Designing a minibinder against a bacterial RelE/ParE family toxin

The target, a toxin from a type II toxin-antitoxin system: MAYQITIRKRAVKILEDINEPFYSKIKKAVYSLADNPRPTGYKKLKGRNGYRIRVSNYRIIYEVFDDVLLVDVITLGHRKDIY

The starting binder, 94 residues long: SNFEKAKSPKEYAEALENEDPEDGYVYPDEQAIKLMKRATRVFKRSMKKAKSKKERKKILEYTLRIMSILIRSAKDKKKQKDLIKTYFEVKASQ

Computed backbone of the complex, before any changes:
């Protein structure tokens, strides 16, 4: 059963500034969450709701609402930009 | 978020007008209405099964959080207004 993906403007803006090949890889990973919101390599966030996946040096932060089949992509960020 | 603190459709609409452009959604989903209907069905079903006031409060908070995502994802203002109405109908049901 496919999940619906919503993406925060902030995450979209970050993605649009990312150069290939990482732009396509991240985009593919984000939209693949519709088919499997807990793919290989996912991690549950500590002390809060939500999950993290990695694509190269980027982390994608998202929340899953299984009851309504919804994934909300909150943000993404380069490892270097975490601080 | 300010959306979850809104006590009326008017306050909610004011929060939307004052939202930081970077906090919203760029690509609203056409499925928002369908998911809102599903969220309402799940809410009603869960409330029938709930056995305590604490459990009902958690179900309401969870439901309103989902509905806020869907409202903020809607691009069409008429659709958004209808979704806000549904949000407050659910909130008022408790």
């Amino acid at each position: 059963m496919a999940y619906q993906i919503t993406i925060r403007k902030r995450a979209v803006k970050i993605l649009e500034d990312i150069n290939e090949p990482f732009y396509s890889k991240i985009k593919k990973a984000v939209y693949s969450l519709a088919d499997n919101p807990r793919p290989t390599g996912y991690k549950k966030l500590k002390g809060r709701n939500g999950y993290r996946i990695r694509v190269s040096n980027y982390r994608i932060i998202y929340e899953v609402f299984d009851d309504v089949l919804l994934v909300d992509v909150i943000t993404l960020g380069h490892r270097k930009d975490i601080y | 978020s300010n959306f979850e603190k809104a006590k009326s459709p008017k306050e909610y609409a004011e929060a939307l007008e004052n939202e930081d452009p970077e906090d919203g959604y760029v690509y609203p989903d056409e499925q928002a209405i369908k998911l809102m209907k599903r969220a309402t069905r799940v809410f009603k079903r869960s409330m029938k099964k709930a056995k305590s006031k604490k459990e009902r409060k958690k179900i309401l908070e969870y439901t309103l959080r989902i509905m806020s995502i869907l409202i903020r994802s809607a691009k069409d203002k008429k659709k958004q207004k209808d979704l806000i109405k549904t949000y407050f109908e659910v909130k008022a049901s408790q």

The site spans target strand residues Q4 to R8, E63, F65, L69, L70 and D72, together with helical K9, R10, V12, K13, D67 and V68. A binder loop meets the positively charged patch around target R10, while binder helices 2 and 3 cover target F65 and V68. All structures and binding changes here are computed predictions, not laboratory observations.

Each step edits the working design, the best so far. Residues belong to the binder unless marked as the target's.

1. Q: R65 forms a salt bridge with target E63 and rests against target F65. How would you characterise the binding outcome of R65K? A: Predicted binding is about unchanged. Lysine keeps the charge and both contacts, but the edit is not adopted.

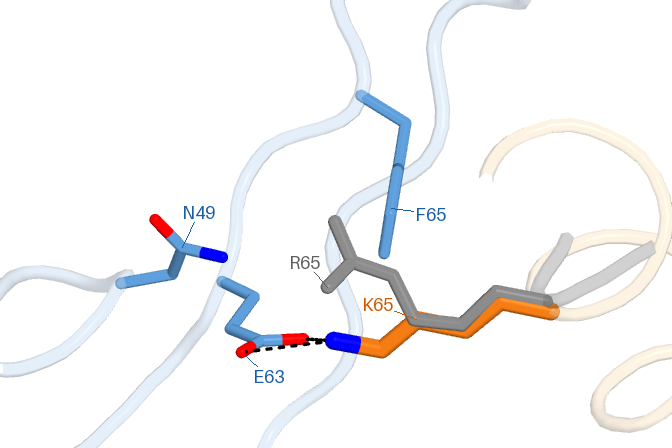
R65K beside target E63 and F65, with the old side chain gray, the new one orange and target residues blue. Dashes in these pictures mark polar contacts in a single prediction; only those that persist from model to model count as bonds in the text.

2. Q: R72 in helix 3 sits near the like charge of target R8. What happens to binding in the R72F variant? A: It is predicted to fall sharply. No reliable bound arrangement emerges, so contacts cannot explain why removing an apparent repulsion hurts.

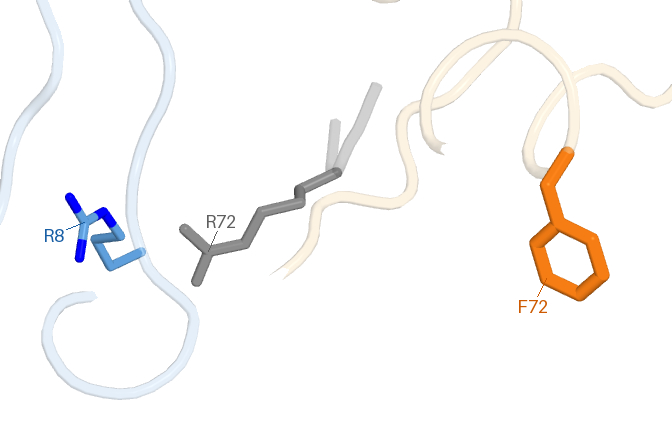
R72F near target R8, with the variant laid onto the earlier design's pose.

3. Q: Is R65S, which shortens the side chain reaching target E63 and F65, tolerated without loss of affinity? A: Yes, modelled affinity holds. Serine loses the salt bridge and only grazes target F65, suggesting that these contacts add little. The working design keeps R65.

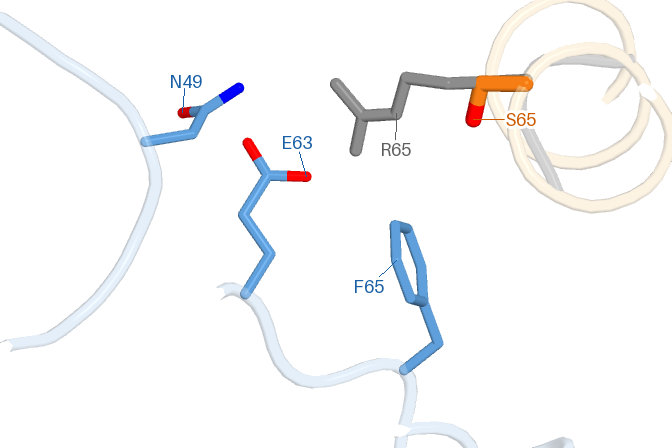
R65S with target N49, E63 and F65.

4. Q: L35 in helix 2 lies against target Q4. What is the binding outcome of L35T? A: Predicted binding improves, and the edit is carried forward. Threonine hydrogen-bonds to target Q4 and touches target V68, while R38 gains target L69. A small, partly polar side chain may suit this mixed surface.

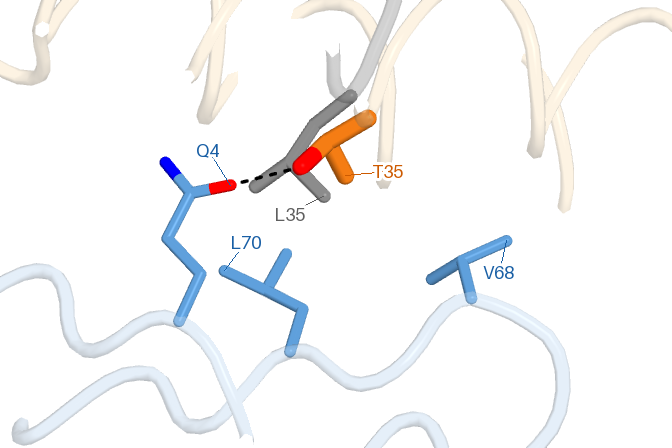
L35T with target Q4, V68 and L70.

5. Q: Q31 contacts target Q4, and I69 covers target T6, F65, L70 and D72. What happens with Q31I+I69V? A: Computed binding drops steeply. I31 still meets target Q4, but V69 barely reaches the target and T35 loses its hydrogen bond. Looser packing is plausible, though neither edit is tested alone.

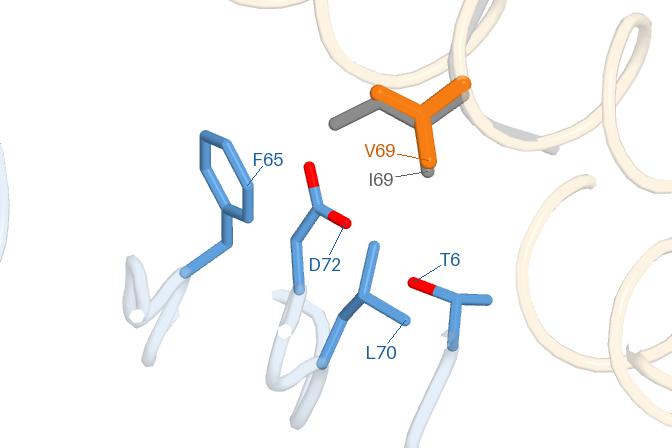
I69V with target T6, F65, L70 and D72.

6. Q: Loop residue V26 nestles against target K9 and V12. Is V26I tolerated? A: Yes, with predicted affinity about level. Isoleucine keeps the same partners, its extra carbon apparently adding little, and V26 stays.

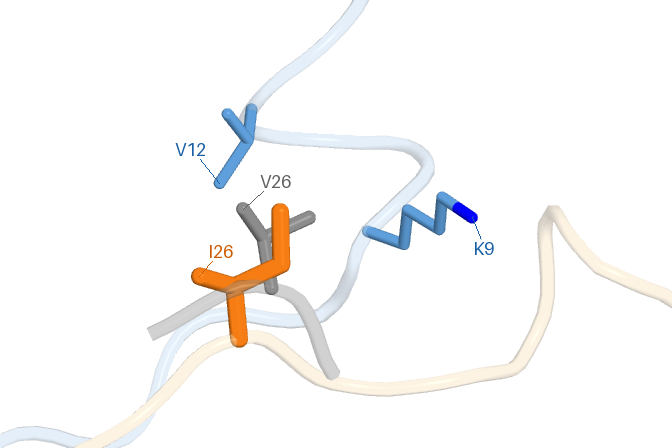
V26I with target K9 and V12.

7. Q: A32 in helix 2 just brushes target Q4. How would you characterise A32V? A: Modelled binding is greatly impaired. Valine makes no lasting target contact, and Y25 and R38 lose some packing, despite new contacts at D20, V26 and Y27. The added bulk may shift how the binder sits.

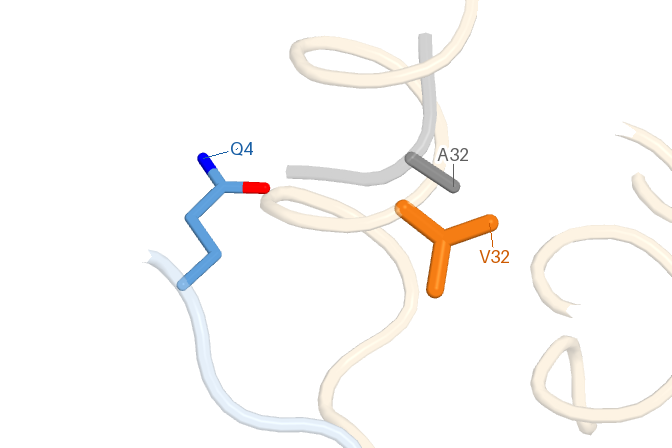
A32V with target Q4.

8. Q: Loop residue Y27 only grazes target Y31. What happens to binding with Y27M? A: It is predicted to rise greatly, and M27 joins the working design. Methionine lies along target Q4, I5 and T6, and the V26 backbone gains hydrogen bonds to target T6 and I7. The flexible side chain probably lets the loop settle against the strand, outweighing contacts lost at Y25, T35 and I69.

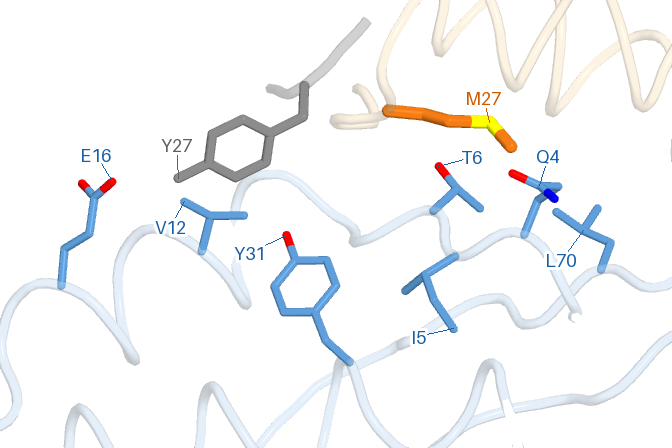
Y27M with target Q4, I5, T6 and Y31.

9. Q: R38 in helix 2 leans on target V68 and L69. Is R38Q tolerated? A: No, computed affinity falls. Glutamine keeps target V68 but loses target L69, so arginine's reach may matter.

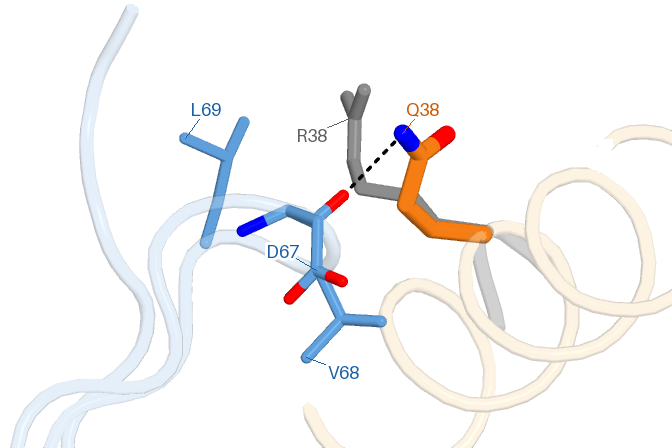
R38Q with target D67, V68 and L69.

10. Q: Y25 lies against target T6 and R8, hydrogen-bonding to the latter, while A39 skims target V68. What is the outcome of Y25N+A39Y? A: Predicted binding is severely impaired, and no dependable complex emerges. Losing the loop's aromatic ring or crowding helix 2 could each be responsible.

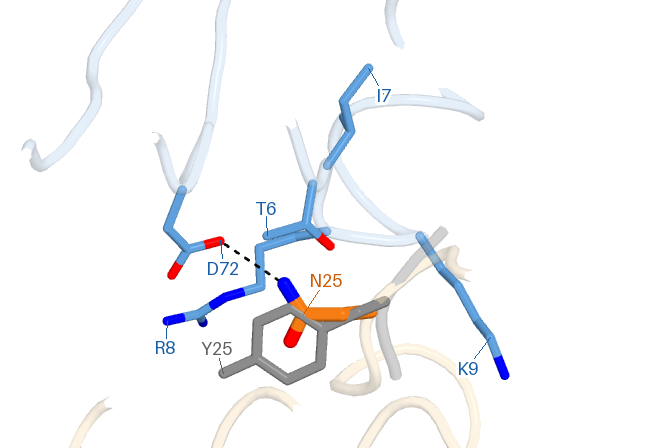
Y25N with target T6, R8 and D72.

11. Q: Binder L70 in helix 3 touches the target's own L70. What happens with L70I? A: Binding is expected to go down. Isoleucine holds no steady target contact, perhaps because it branches closer to the backbone.

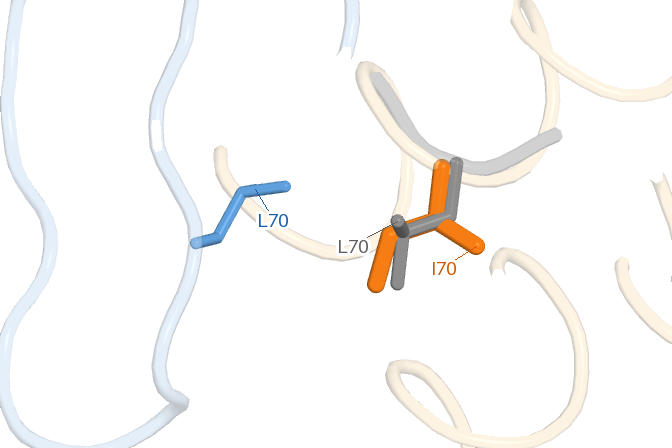
Binder edit L70I with target L70.

12. Q: V26 now touches target V12 and bonds through its backbone to target T6 and I7. Is V26L tolerated? A: No, predicted affinity declines. Leucine keeps these contacts and adds target K9, so the contacts do not explain the loss. The early branching shared by valine and isoleucine may favor an extended backbone here.

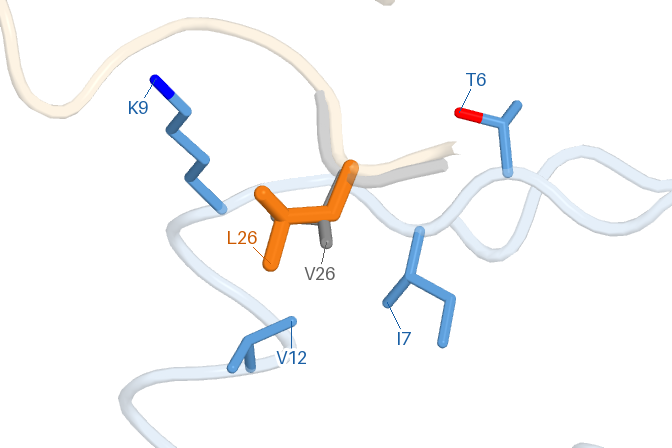
V26L with target T6, I7, K9 and V12.

13. Q: K34 in helix 2 scarcely reaches target Q4. How would you characterise K34A? A: Modelled binding is essentially unchanged. Alanine has no stable target contact, suggesting a peripheral position. The working design retains K34.

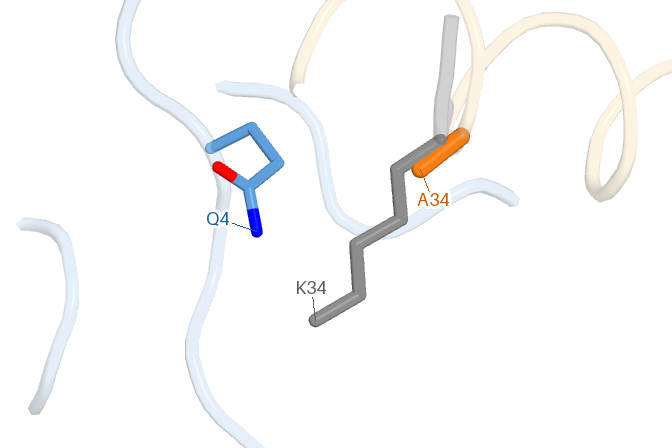
K34A with target Q4.

14. Q: T35 touches target V68, while Y62 rests on target F65 and D67 and hydrogen-bonds to the latter. What happens with T35N+Y62M? A: Predicted binding falls a long way. N35 merely brushes target Q4, M62 keeps only target F65, and contacts shift elsewhere. The lost hydrogen bond or lost packing may be responsible, but the edits cannot be separated.

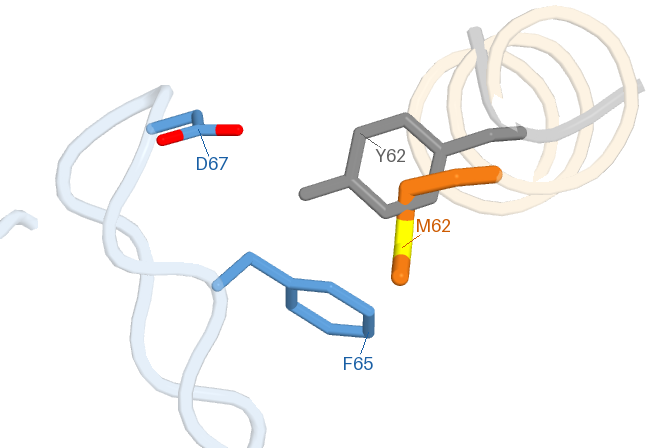
Y62M with target F65 and D67.

15. Q: In helix 3, Y62 touches target F65 and bonds to target D67, and S73 hydrogen-bonds to target T6. Is Y62H+S73A tolerated? A: Yes, computed affinity even improves, and both edits are kept. Histidine preserves the bond to target D67 without tyrosine's packing, and alanine only grazes target T6. V26 gains target K9, while binder L70 loses its contact. Alanine's preference for helices might help, but neither edit can be credited alone.

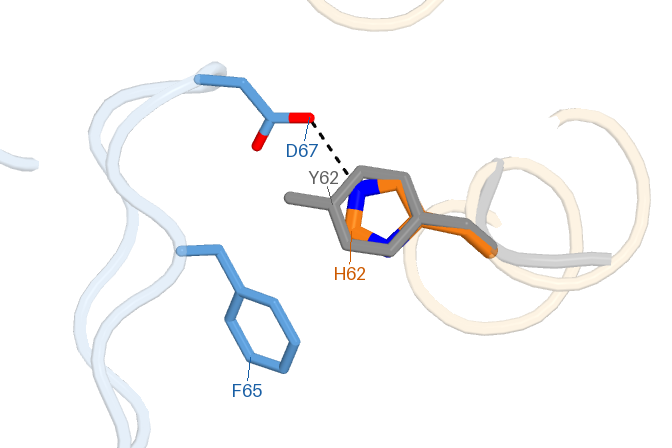
Y62H with target F65 and D67.

16. Q: D23 forms a salt bridge with target R10, and A39 lightly touches target V68. What is the outcome of D23E+A39I? A: Predicted binding is about the same, and neither edit is kept. Glutamate preserves the bridge, and isoleucine presses against target V68 with no evident net benefit.

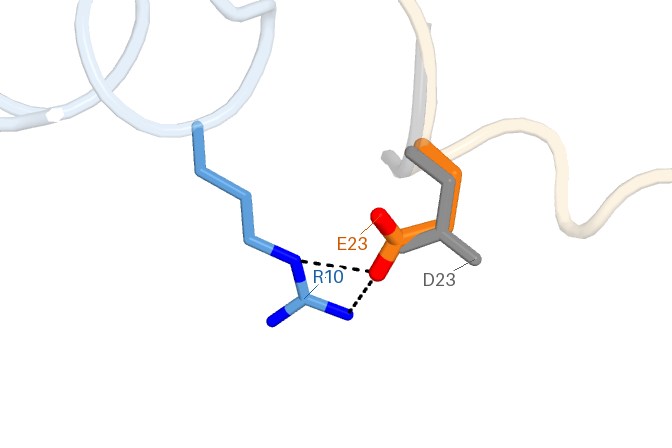
D23E with target R10.

17. Q: V26 now contacts target K9 and V12 alongside its backbone bonds to target T6 and I7. What happens with V26I in this setting? A: Binding is expected to stay put. All those contacts persist, again suggesting that the two similarly branched residues are interchangeable. V26 remains.

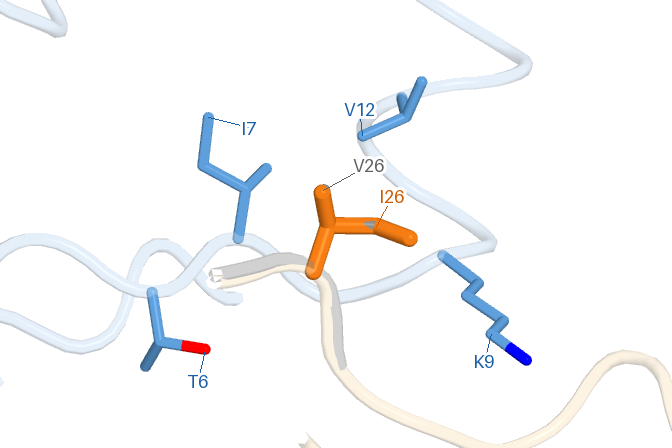
V26I with target T6, I7, K9 and V12.

18. Q: Loop residue G24 shares a backbone hydrogen bond with target K9. Is G24W tolerated? A: No, modelled affinity drops. The bond survives, so the cost may lie in a loop shape that glycine adopts more easily.

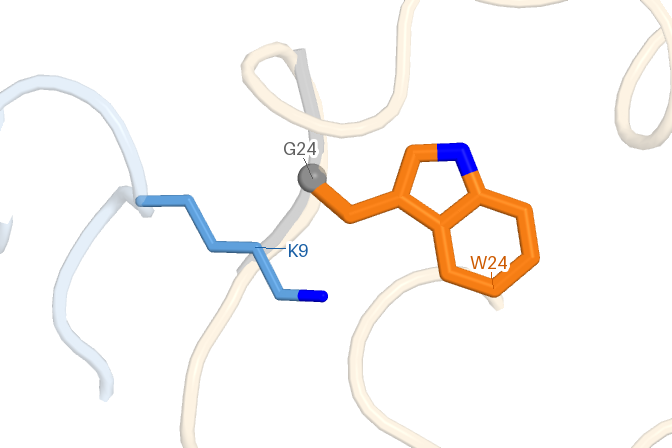
G24W with target K9.

The best design overall carries Y27M+L35T+Y62H+S73A and is predicted to bind far better than the start: SNFEKAKSPKEYAEALENEDPEDGYVMPDEQAIKTMKRATRVFKRSMKKAKSKKERKKILEHTLRIMSILIRAAKDKKKQKDLIKTYFEVKASQ

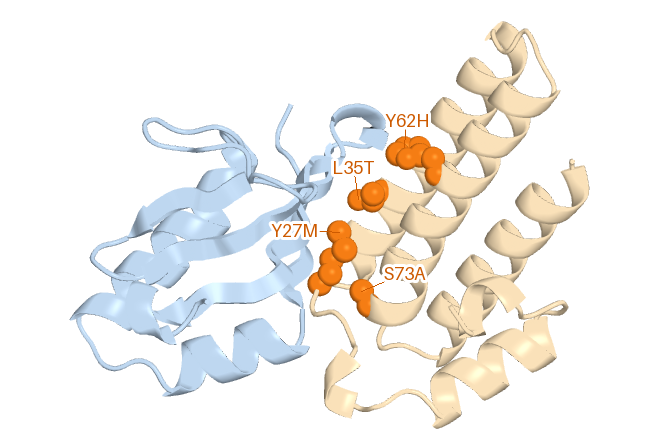
The final complex, with the target pale blue, the binder pale orange and side chains that differ from the start as orange spheres.

The predictions favor a loop that follows the target's strand and complements its positive patch. That means acidic residues at 22 and 23 facing target R10, glycine at 24, valine or isoleucine at 26, and probably tyrosine at 25. Methionine at 27, lying along target Q4 and T6, gives the clearest gain.

On the helices, they favor small residues at 32 and 35 (alanine and threonine), long arginine at 38, and leucine over isoleucine at 70. Hydrophobic I66 and I69 cover target F65. Paired edits suggest keeping isoleucine at 69 and a hydrogen-bond donor at 62 for target D67, with histidine there and alanine at 73 the preferred combination. Positions 34 and 65 appear forgiving. The changes to avoid are added bulk at 24 or 32, leucine at 26, glutamine at 38 and phenylalanine at 72.